The target was a protein annotated as Pathogenicity locus, and the design set against it was a helical minibinder of 89 residues.

Target sequence: MSKKVNINENNKNKNDCIKELKTIPGVGVKIAEDLWQLGIRSIDDLCLTTADILYEKLEHHQSQHVDRCMLYVFRCIIYYASYTKHDKELLKWWNWTDEKLKTRT

Starting binder sequence: GLRELAEEFLRALREGDAEEALEVVRRFSSAERDLTAEEIRRRAGPEAAEAYLALEYLAYEAQAITDEEELLAKIREIIEDYQEKLAAQ

Predicted starting complex, target first:
């Protein structure tokens, strides 16, 4: 029995979404799966949220503490999604620590 | 402990030893999270703290990676970034 494709708010199957999300610097298999589980269906969807919201949702979804590097990854990928041209250094998630954010202003 | 793992990982980055770095990531995945990156910074300095954050990231991604070469590729990216910083000094 073939599964009916239901065109709702998202036109992509999960595998296509995962492939798109993995194109983001710093996003591999695990993080792309997490983003999908949190409701992210495209790179553009990242523009509709914040790193703090994503991090809190991830901890809630996993019902446990999530290592803080994930907050820094989320800061980086939202930056990536928010602009069409990027500073190469800002595509490195380890440049999004609290300390490095303070020195950028 | 976590401090020792962070220092081992940092050494692997300095030496460019992706296979040793992978071994440290695997040991970190089962390690008790009893220190924060900030505590690592205080005890072992800023370079060790950055290495620790890389361990956190790699261990997180490793949860879903079944292909060892994919994880090694991520490790090599981190090594390259670290080596570029050394060359710029």
């Amino acid at each position: 029995m073939s599964k009916k494709v239901n065109i709702n708010e998202n036109n992509k199957n999960k595998n296509d979404c995962i492939k798109e999300l993995k194109t983001i610097p710093g996003v591999g298999v695990k993080i792309a799966e997490d983003l999908w589980q949190l409701g992210i269906r495209s790179i553009d969807d990242l523009c509709l949220t914040t790193a703090d919201i994503l991090y809190e949702k991830l901890e809630h979804h996993q019902s446990q503490h999530v290592d803080r590097c994930m907050l820094y990854v989320f800061r980086c990928i939202i930056y990536y999604a928010s602009y069409t041209k990027h500073d190469k250094e800002l595509l490195k998630w380890w440049n999004w620590t609290d300390e490095k954010l303070k020195t950028r202003t | 402990g976590l401090r020792e793992l962070a220092e081992e990982f940092l050494r692997a980055l300095r030496e460019g030893d992706a296979e040793e770095a992978l071994e440290v990531v695997r040991r970190f995945s089962s390690a008790e999270r009893d220190l924060t990156a900030e505590e690592i910074r205080r005890r072992a300095g800023p370079e060790a703290a950055e290495a620790y954050l890389a361990l956190e990231y790699l261990a997180y991604e490793a949860q879903a990676i079944t292909d060892e070469e994919e994880l090694l590729a991520k490790i090599r990216e981190i090594i390259e970034d670290y080596q570029e910083k050394l060359a710029a000094q």

The site combined helices and loops of the target. A glycine-rich loop, G26 to G28, ran into a helix carrying V29, K30, I31 and D34. Another stretch supplied the acidic D67 and the largely hydrophobic C69, M70, Y72 and V73, and a later loop presented K92, W93 and W94. Nothing here was measured: the structures and the outcomes were all computed predictions.

The starting binder met this site mainly through helix 4, whose contacts ran from E50 to A64. Its R33, R41 and D81 added salt bridges to the target's D67, E99 and K92, respectively. Each mutant was built on the best design so far, the baseline, and compared with it.

## Mutant 1: A64M

The A64M mutant came out about even with the baseline in predicted affinity. On binder helix 4, alanine had rested against the target's V29 and K30, and methionine kept both while reaching on to E33. A greasy side chain beside a glutamate probably buries little useful surface, which could explain why the extra reach made no clear difference. The mutation was not kept.

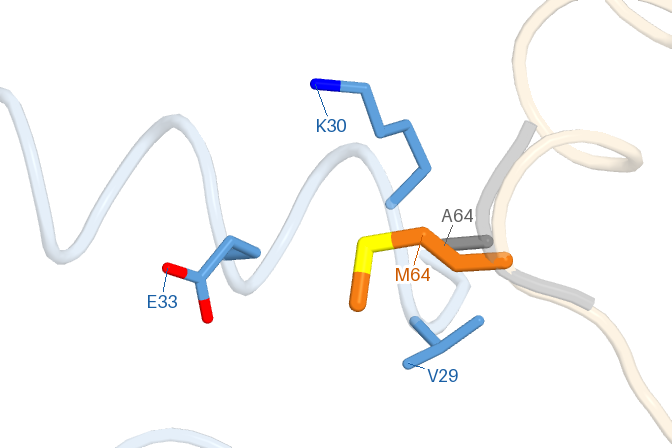
A64M beside target residues V29, K30 and E33, with the old side chain in gray, the new one in orange and the target's residues in blue. Throughout, dashed lines are the polar contacts of just the one model drawn; the text counts only contacts that most of the models share.

## Mutant 2: R33H and Y60F

The pair R33H and Y60F was predicted to underperform the baseline by a wide margin. R33, in a binder loop, had formed a salt bridge with the target's D67. Y60, on helix 4, had lain against the target's K30, I31, D34 and M70 and hydrogen-bonded to D34 and Q62. The mutant could not be placed reliably, so its contacts were unknown. Phenylalanine lacks the hydroxyl, and histidine is shorter than arginine and mostly neutral, so either change could have been responsible. Both were dropped.

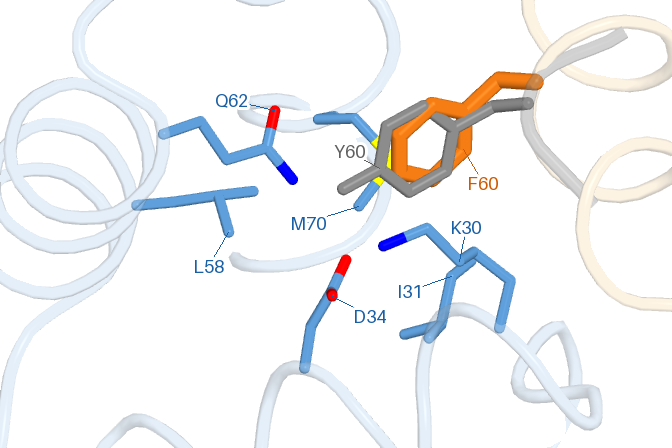
Y60F, with the mutant laid onto the baseline's pose, among target residues K30, I31, D34, L58, Q62 and M70.

## Mutant 3: Y57V

With Y57V in place, predicted binding fell. This helix 4 tyrosine had fitted against the target's G26, I31, V73 and W93 and made a hydrogen bond to the G26 backbone. Valine touched C69, V73 and W93 but no longer reached G26 or I31. Other contacts shifted too, and the binder's D81 lost its salt bridge to the target's K92. A short hydrophobic side chain apparently could not replace a ring with a polar tip, and the tyrosine stayed.

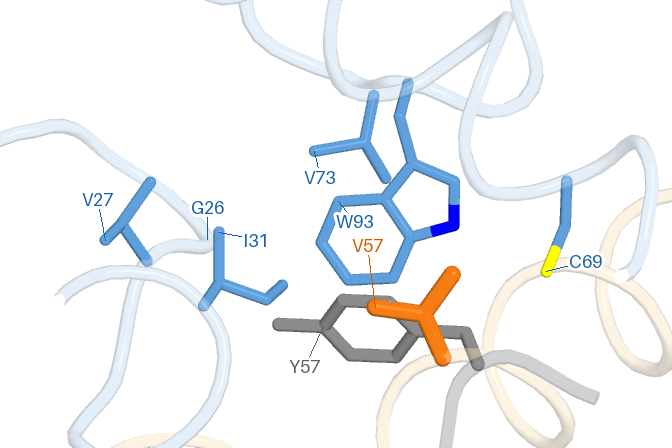
Y57V with target residues G26, V27, I31, C69, V73 and W93.

## Mutant 4: Q63W and E84Q

With Q63W and E84Q, the design ranked far below the baseline as a predicted binder. Tryptophan at position 63 of helix 4 leaned on the target's K30, as glutamine had, and position 84 on helix 5 had no stable target contact before or after. The contacts did not explain the loss, nor could it be assigned to one mutation. Neither was retained.

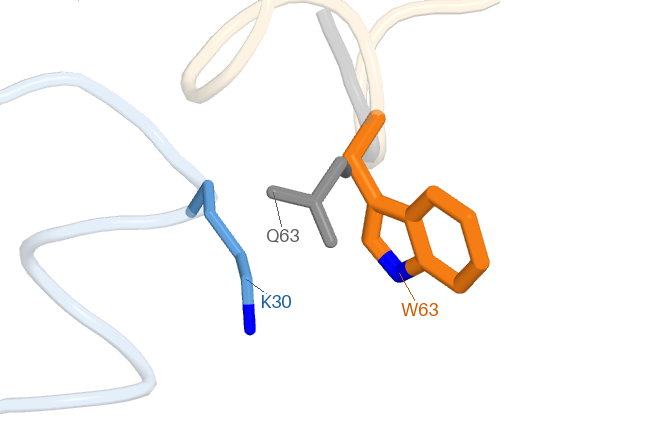
Q63W next to the target's K30.

## Mutant 5: A54G and E61F

The mutant carrying A54G and E61F showed a large loss of predicted affinity. Both positions lay on binder helix 4. A54 had only grazed the target's W93, whereas E61 had hydrogen-bonded to the target backbone at G28, V29, K30 and I31. The start of a helix exposes backbone NH groups, a natural seat for a carboxylate and a poor one for a phenyl ring. Glycine might also have loosened helix 4, however, and the mutant gave no dependable pose to inspect. The baseline stood.

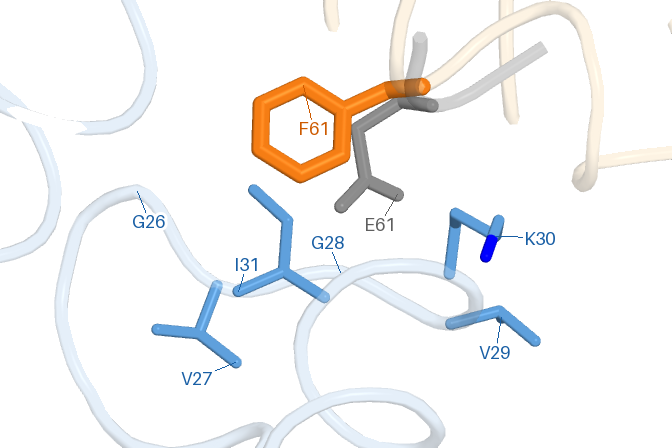
E61F, with the mutant superimposed on the baseline's pose, beside target residues G26 to I31.

## Mutant 6: L53D

L53D outperformed the baseline in predicted binding. Leucine on helix 4 had contacted the target's Y72 and W93, and aspartate kept only W93. The binder's E56 also left the target's C69. On helix 5, though, E70 gained a salt bridge to the target's K22 and I78 settled against W94, while D81 came near the like-charged E89. The local contacts alone did not explain the gain, but a smaller side chain may have let the binder sit with helix 5 better engaged. This mutant became the baseline.

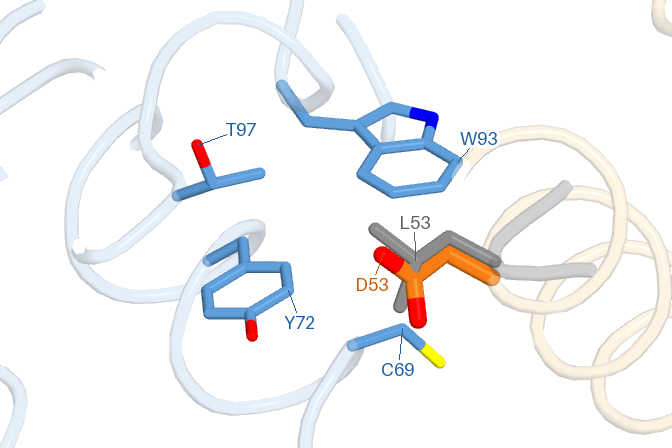
L53D with target residues C69, Y72, W93 and T97.

## Mutant 7: E61L

Once E61L was in place, modelled binding fell steeply. Leucine touched only the target's I31, and the hydrogen bonds to the backbone from G28 to I31 were gone. Neighbours on helix 4 slipped as well: Y57 came away from the target's G26 and I31, and Y60 from I31. This single mutation suggested that the carboxylate held that part of helix 4 in position, a reading consistent with the earlier mutant containing E61F. The glutamate stayed.

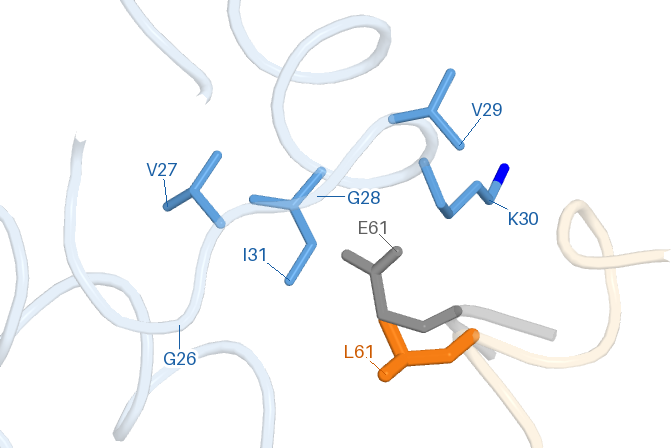
E61L beside target residues G26 to I31.

## Mutant 8: R33T and E56R

With R33T and E56R, the design was expected to bind far less well than the baseline. E56 on helix 4 had sat close to the target's D67, acid beside acid. Arginine turned that into a salt bridge and also touched C69, while threonine at loop position 33 traded the old salt bridge with D67 for a hydrogen bond. These contacts looked reasonable and did not account for the drop. The pair was discarded with its effects unseparated.

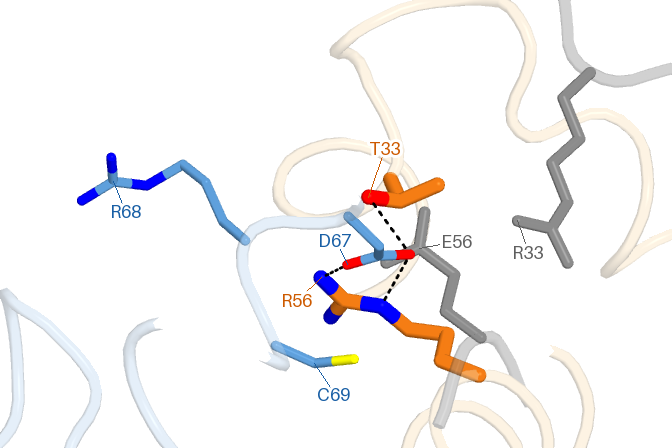
E56R and R33T around target residues D67, R68 and C69.

## Mutant 9: Y57F

Y57F brought a large loss in computed affinity. The ring on helix 4 still lay against the target's G26, I31, V73 and W93, but without the hydroxyl it made no hydrogen bond to G26. The binder's E61 also lost its bonds to the target backbone at V29 and K30. Since valine had forfeited the G26 bond too, the hydroxyl probably mattered in its own right, and here it may also have helped keep E61 seated. Y57 was retained.

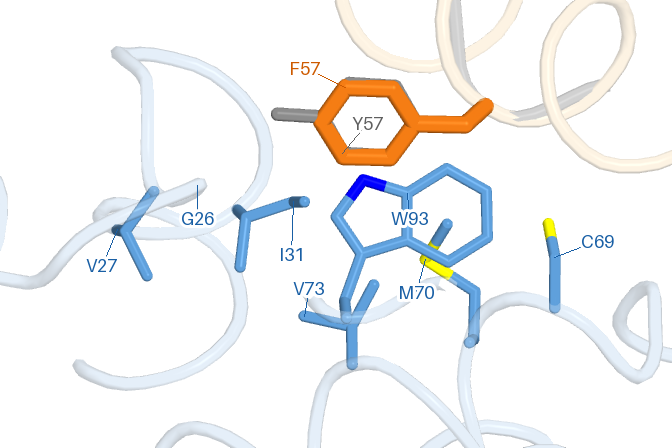
Y57F among target residues including G26, I31, V73 and W93.

## Mutant 10: D81A

Set against the baseline, D81A underperformed in the prediction. This helix 5 aspartate had contacted the target's K92 and W94, with a salt bridge to the former and a hydrogen bond to the latter. Alanine merely touched W94, and the binder's I78 lost its contact with that ring. The polar interactions seemed to be worth more than any relief from the target's nearby acidic E89, so D81 stayed.

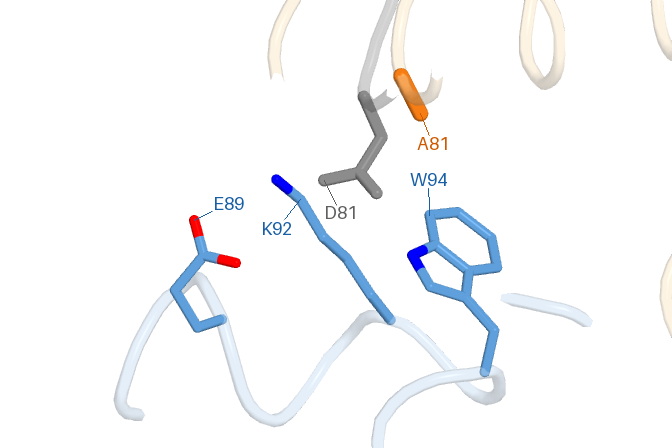
D81A with target residues E89, K92 and W94.

## Mutant 11: A54F and E56Q

With A54F and E56Q in place, predicted binding rose. On helix 4, alanine had scarcely reached the target's W93, but phenylalanine lay against both W93 and W94. Glutamine at 56 kept the contact with the target's D67 without the negative charge. Meanwhile the binder's R33 lost its salt bridge to D67, and D53 came close to that same acid. Added aromatic packing and reduced repulsion at 56 were both plausible causes, but neither mutation was tested alone. Both went into the new baseline.

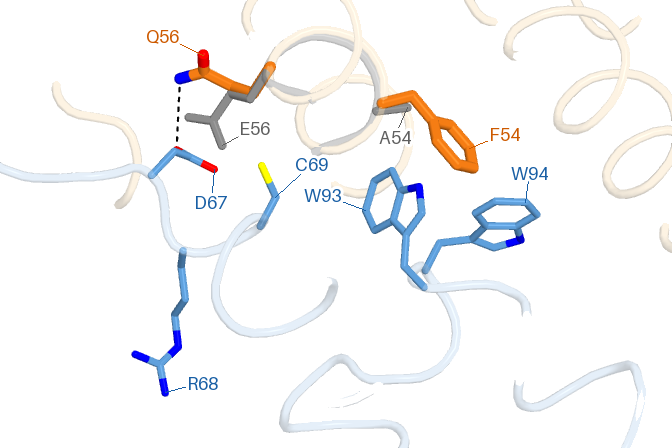
E56Q and A54F with target residues D67, R68, C69, W93 and W94.

## Mutant 12: A49G

With A49G, the design ranked alongside the baseline in predicted binding. Neither alanine nor glycine at this helix 4 position made a lasting contact with the target. Glycine generally costs a helix some stability, but no clear penalty appeared here. The mutation was not carried forward.

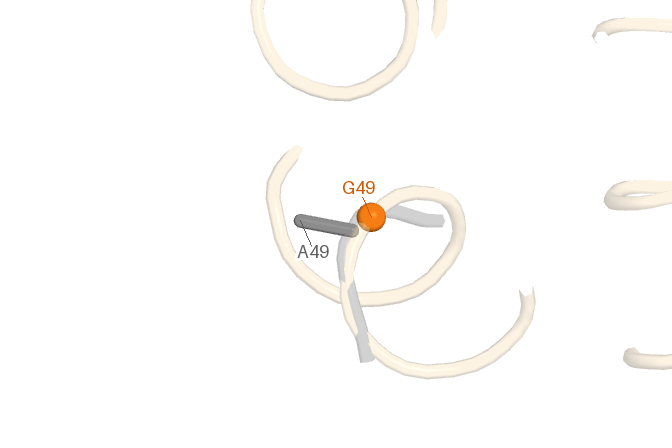
A49G, with no target residue near enough to be drawn.

## Mutant 13: Y57K

The Y57K mutant suffered a large loss of predicted affinity. Its placement on the target was too uncertain for new contacts to be read. A flexible, charged lysine presumably could reproduce neither the tyrosine's fit against the target's I31, V73 and W93 nor its well-placed hydrogen bond to G26. As with valine and phenylalanine, the substitution was dropped.

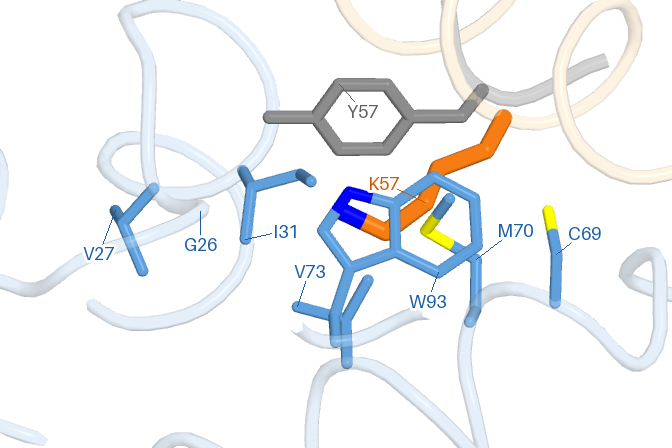
Y57K, with the mutant laid onto the baseline's pose, among target residues including G26, I31, V73 and W93.

## Mutant 14: E23R

E23R roughly matched the baseline in modelled binding. The position lay on binder helix 2 and had no persistent target contact with either side chain, which was probably why even a charge reversal made so little difference. The baseline was unchanged.

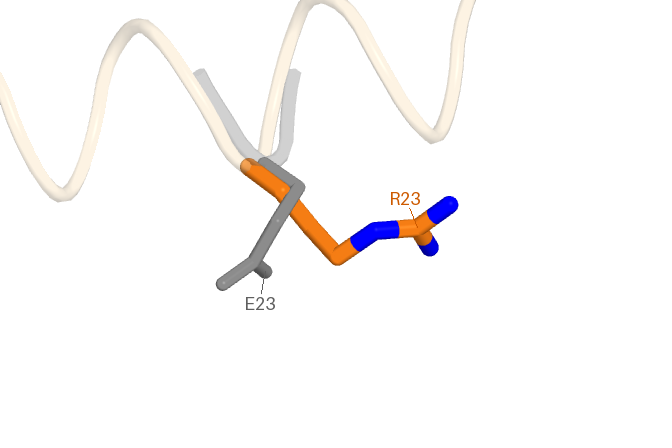
E23R, with no target residue close enough to appear.

## Mutant 15: A59R and K74M

With A59R and K74M in place, predicted binding stayed about level. Position 59 on helix 4 did not engage the target as either residue. K74 on helix 5 had brushed the target's G26, V27 and G28, and methionine brushed only G28. The binder's E77 also lost contact with the target's W94, apparently at little net cost. Neither mutation was kept.

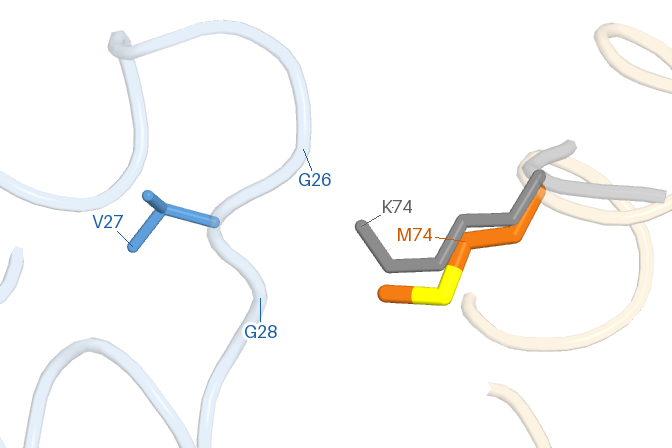
K74M near target residues G26, V27 and G28.

## Mutant 16: E7R and I65M

With E7R and I65M, the design was expected to bind about as well as the baseline. Position 7 on helix 1 had no regular target contact before or after. I65, in a binder loop, had rested on the target's V29, whereas methionine only skimmed G28 and V29. The binder's E77 again came off the target's W94. These contacts seemed peripheral, and the mutations were left behind.

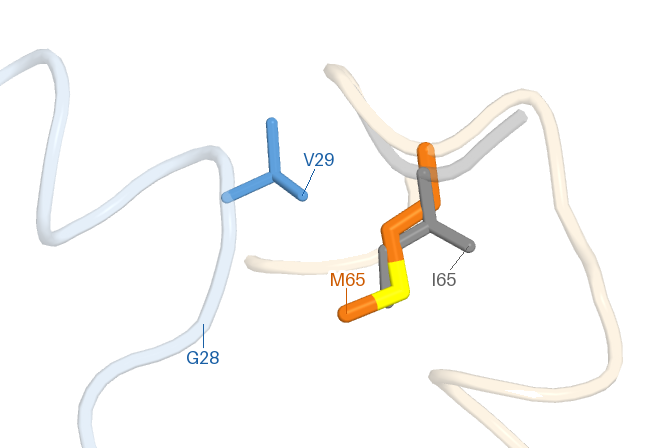
I65M beside target residues G28 and V29.

## The final design

The best design overall was mutant 11, which carried L53D, A54F and E56Q. It was predicted to bind far better than the starting design, and its interface was modelled with confidence.

Final binder sequence: GLRELAEEFLRALREGDAEEALEVVRRFSSAERDLTAEEIRRRAGPEAAEAYDFLQYLAYEAQAITDEEELLAKIREIIEDYQEKLAAQ

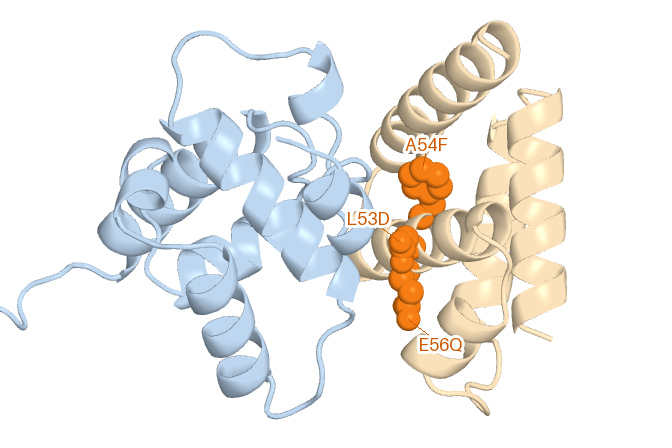
The whole final complex, with the target in pale blue, the binder in pale orange and the side chains that differ from the start as orange spheres.

## What this target wants from a binder

The predictions favored, above all, a helix 4 that satisfied the target backbone from G26 to I31. That meant tyrosine at binder position 57, with both ring and hydroxyl, and glutamate at 61 to cap the start of the target helix. On helix 5 they favored aspartate at 81, paired with the target's K92 and W94. Aspartate was preferred to leucine at binder position 53, for reasons that may have been indirect. Phenylalanine at 54, against the target's W93 and W94, was favored together with neutral glutamine at 56, beside its D67. The binder's Y60, hydrogen-bonded to the target's D34 and Q62, looked worth keeping, although it was never changed alone.

The predictions argued against valine, phenylalanine or lysine at binder position 57, hydrophobic residues at 61 and alanine at 81. They also disfavored R33H with Y60F, Q63W with E84Q, and R33T with E56R, the last despite a new salt bridge. The changes tried at binder positions 7, 23, 49, 59, 64, 65 and 74, at the edge of the interface or away from it, left predicted binding about where it was.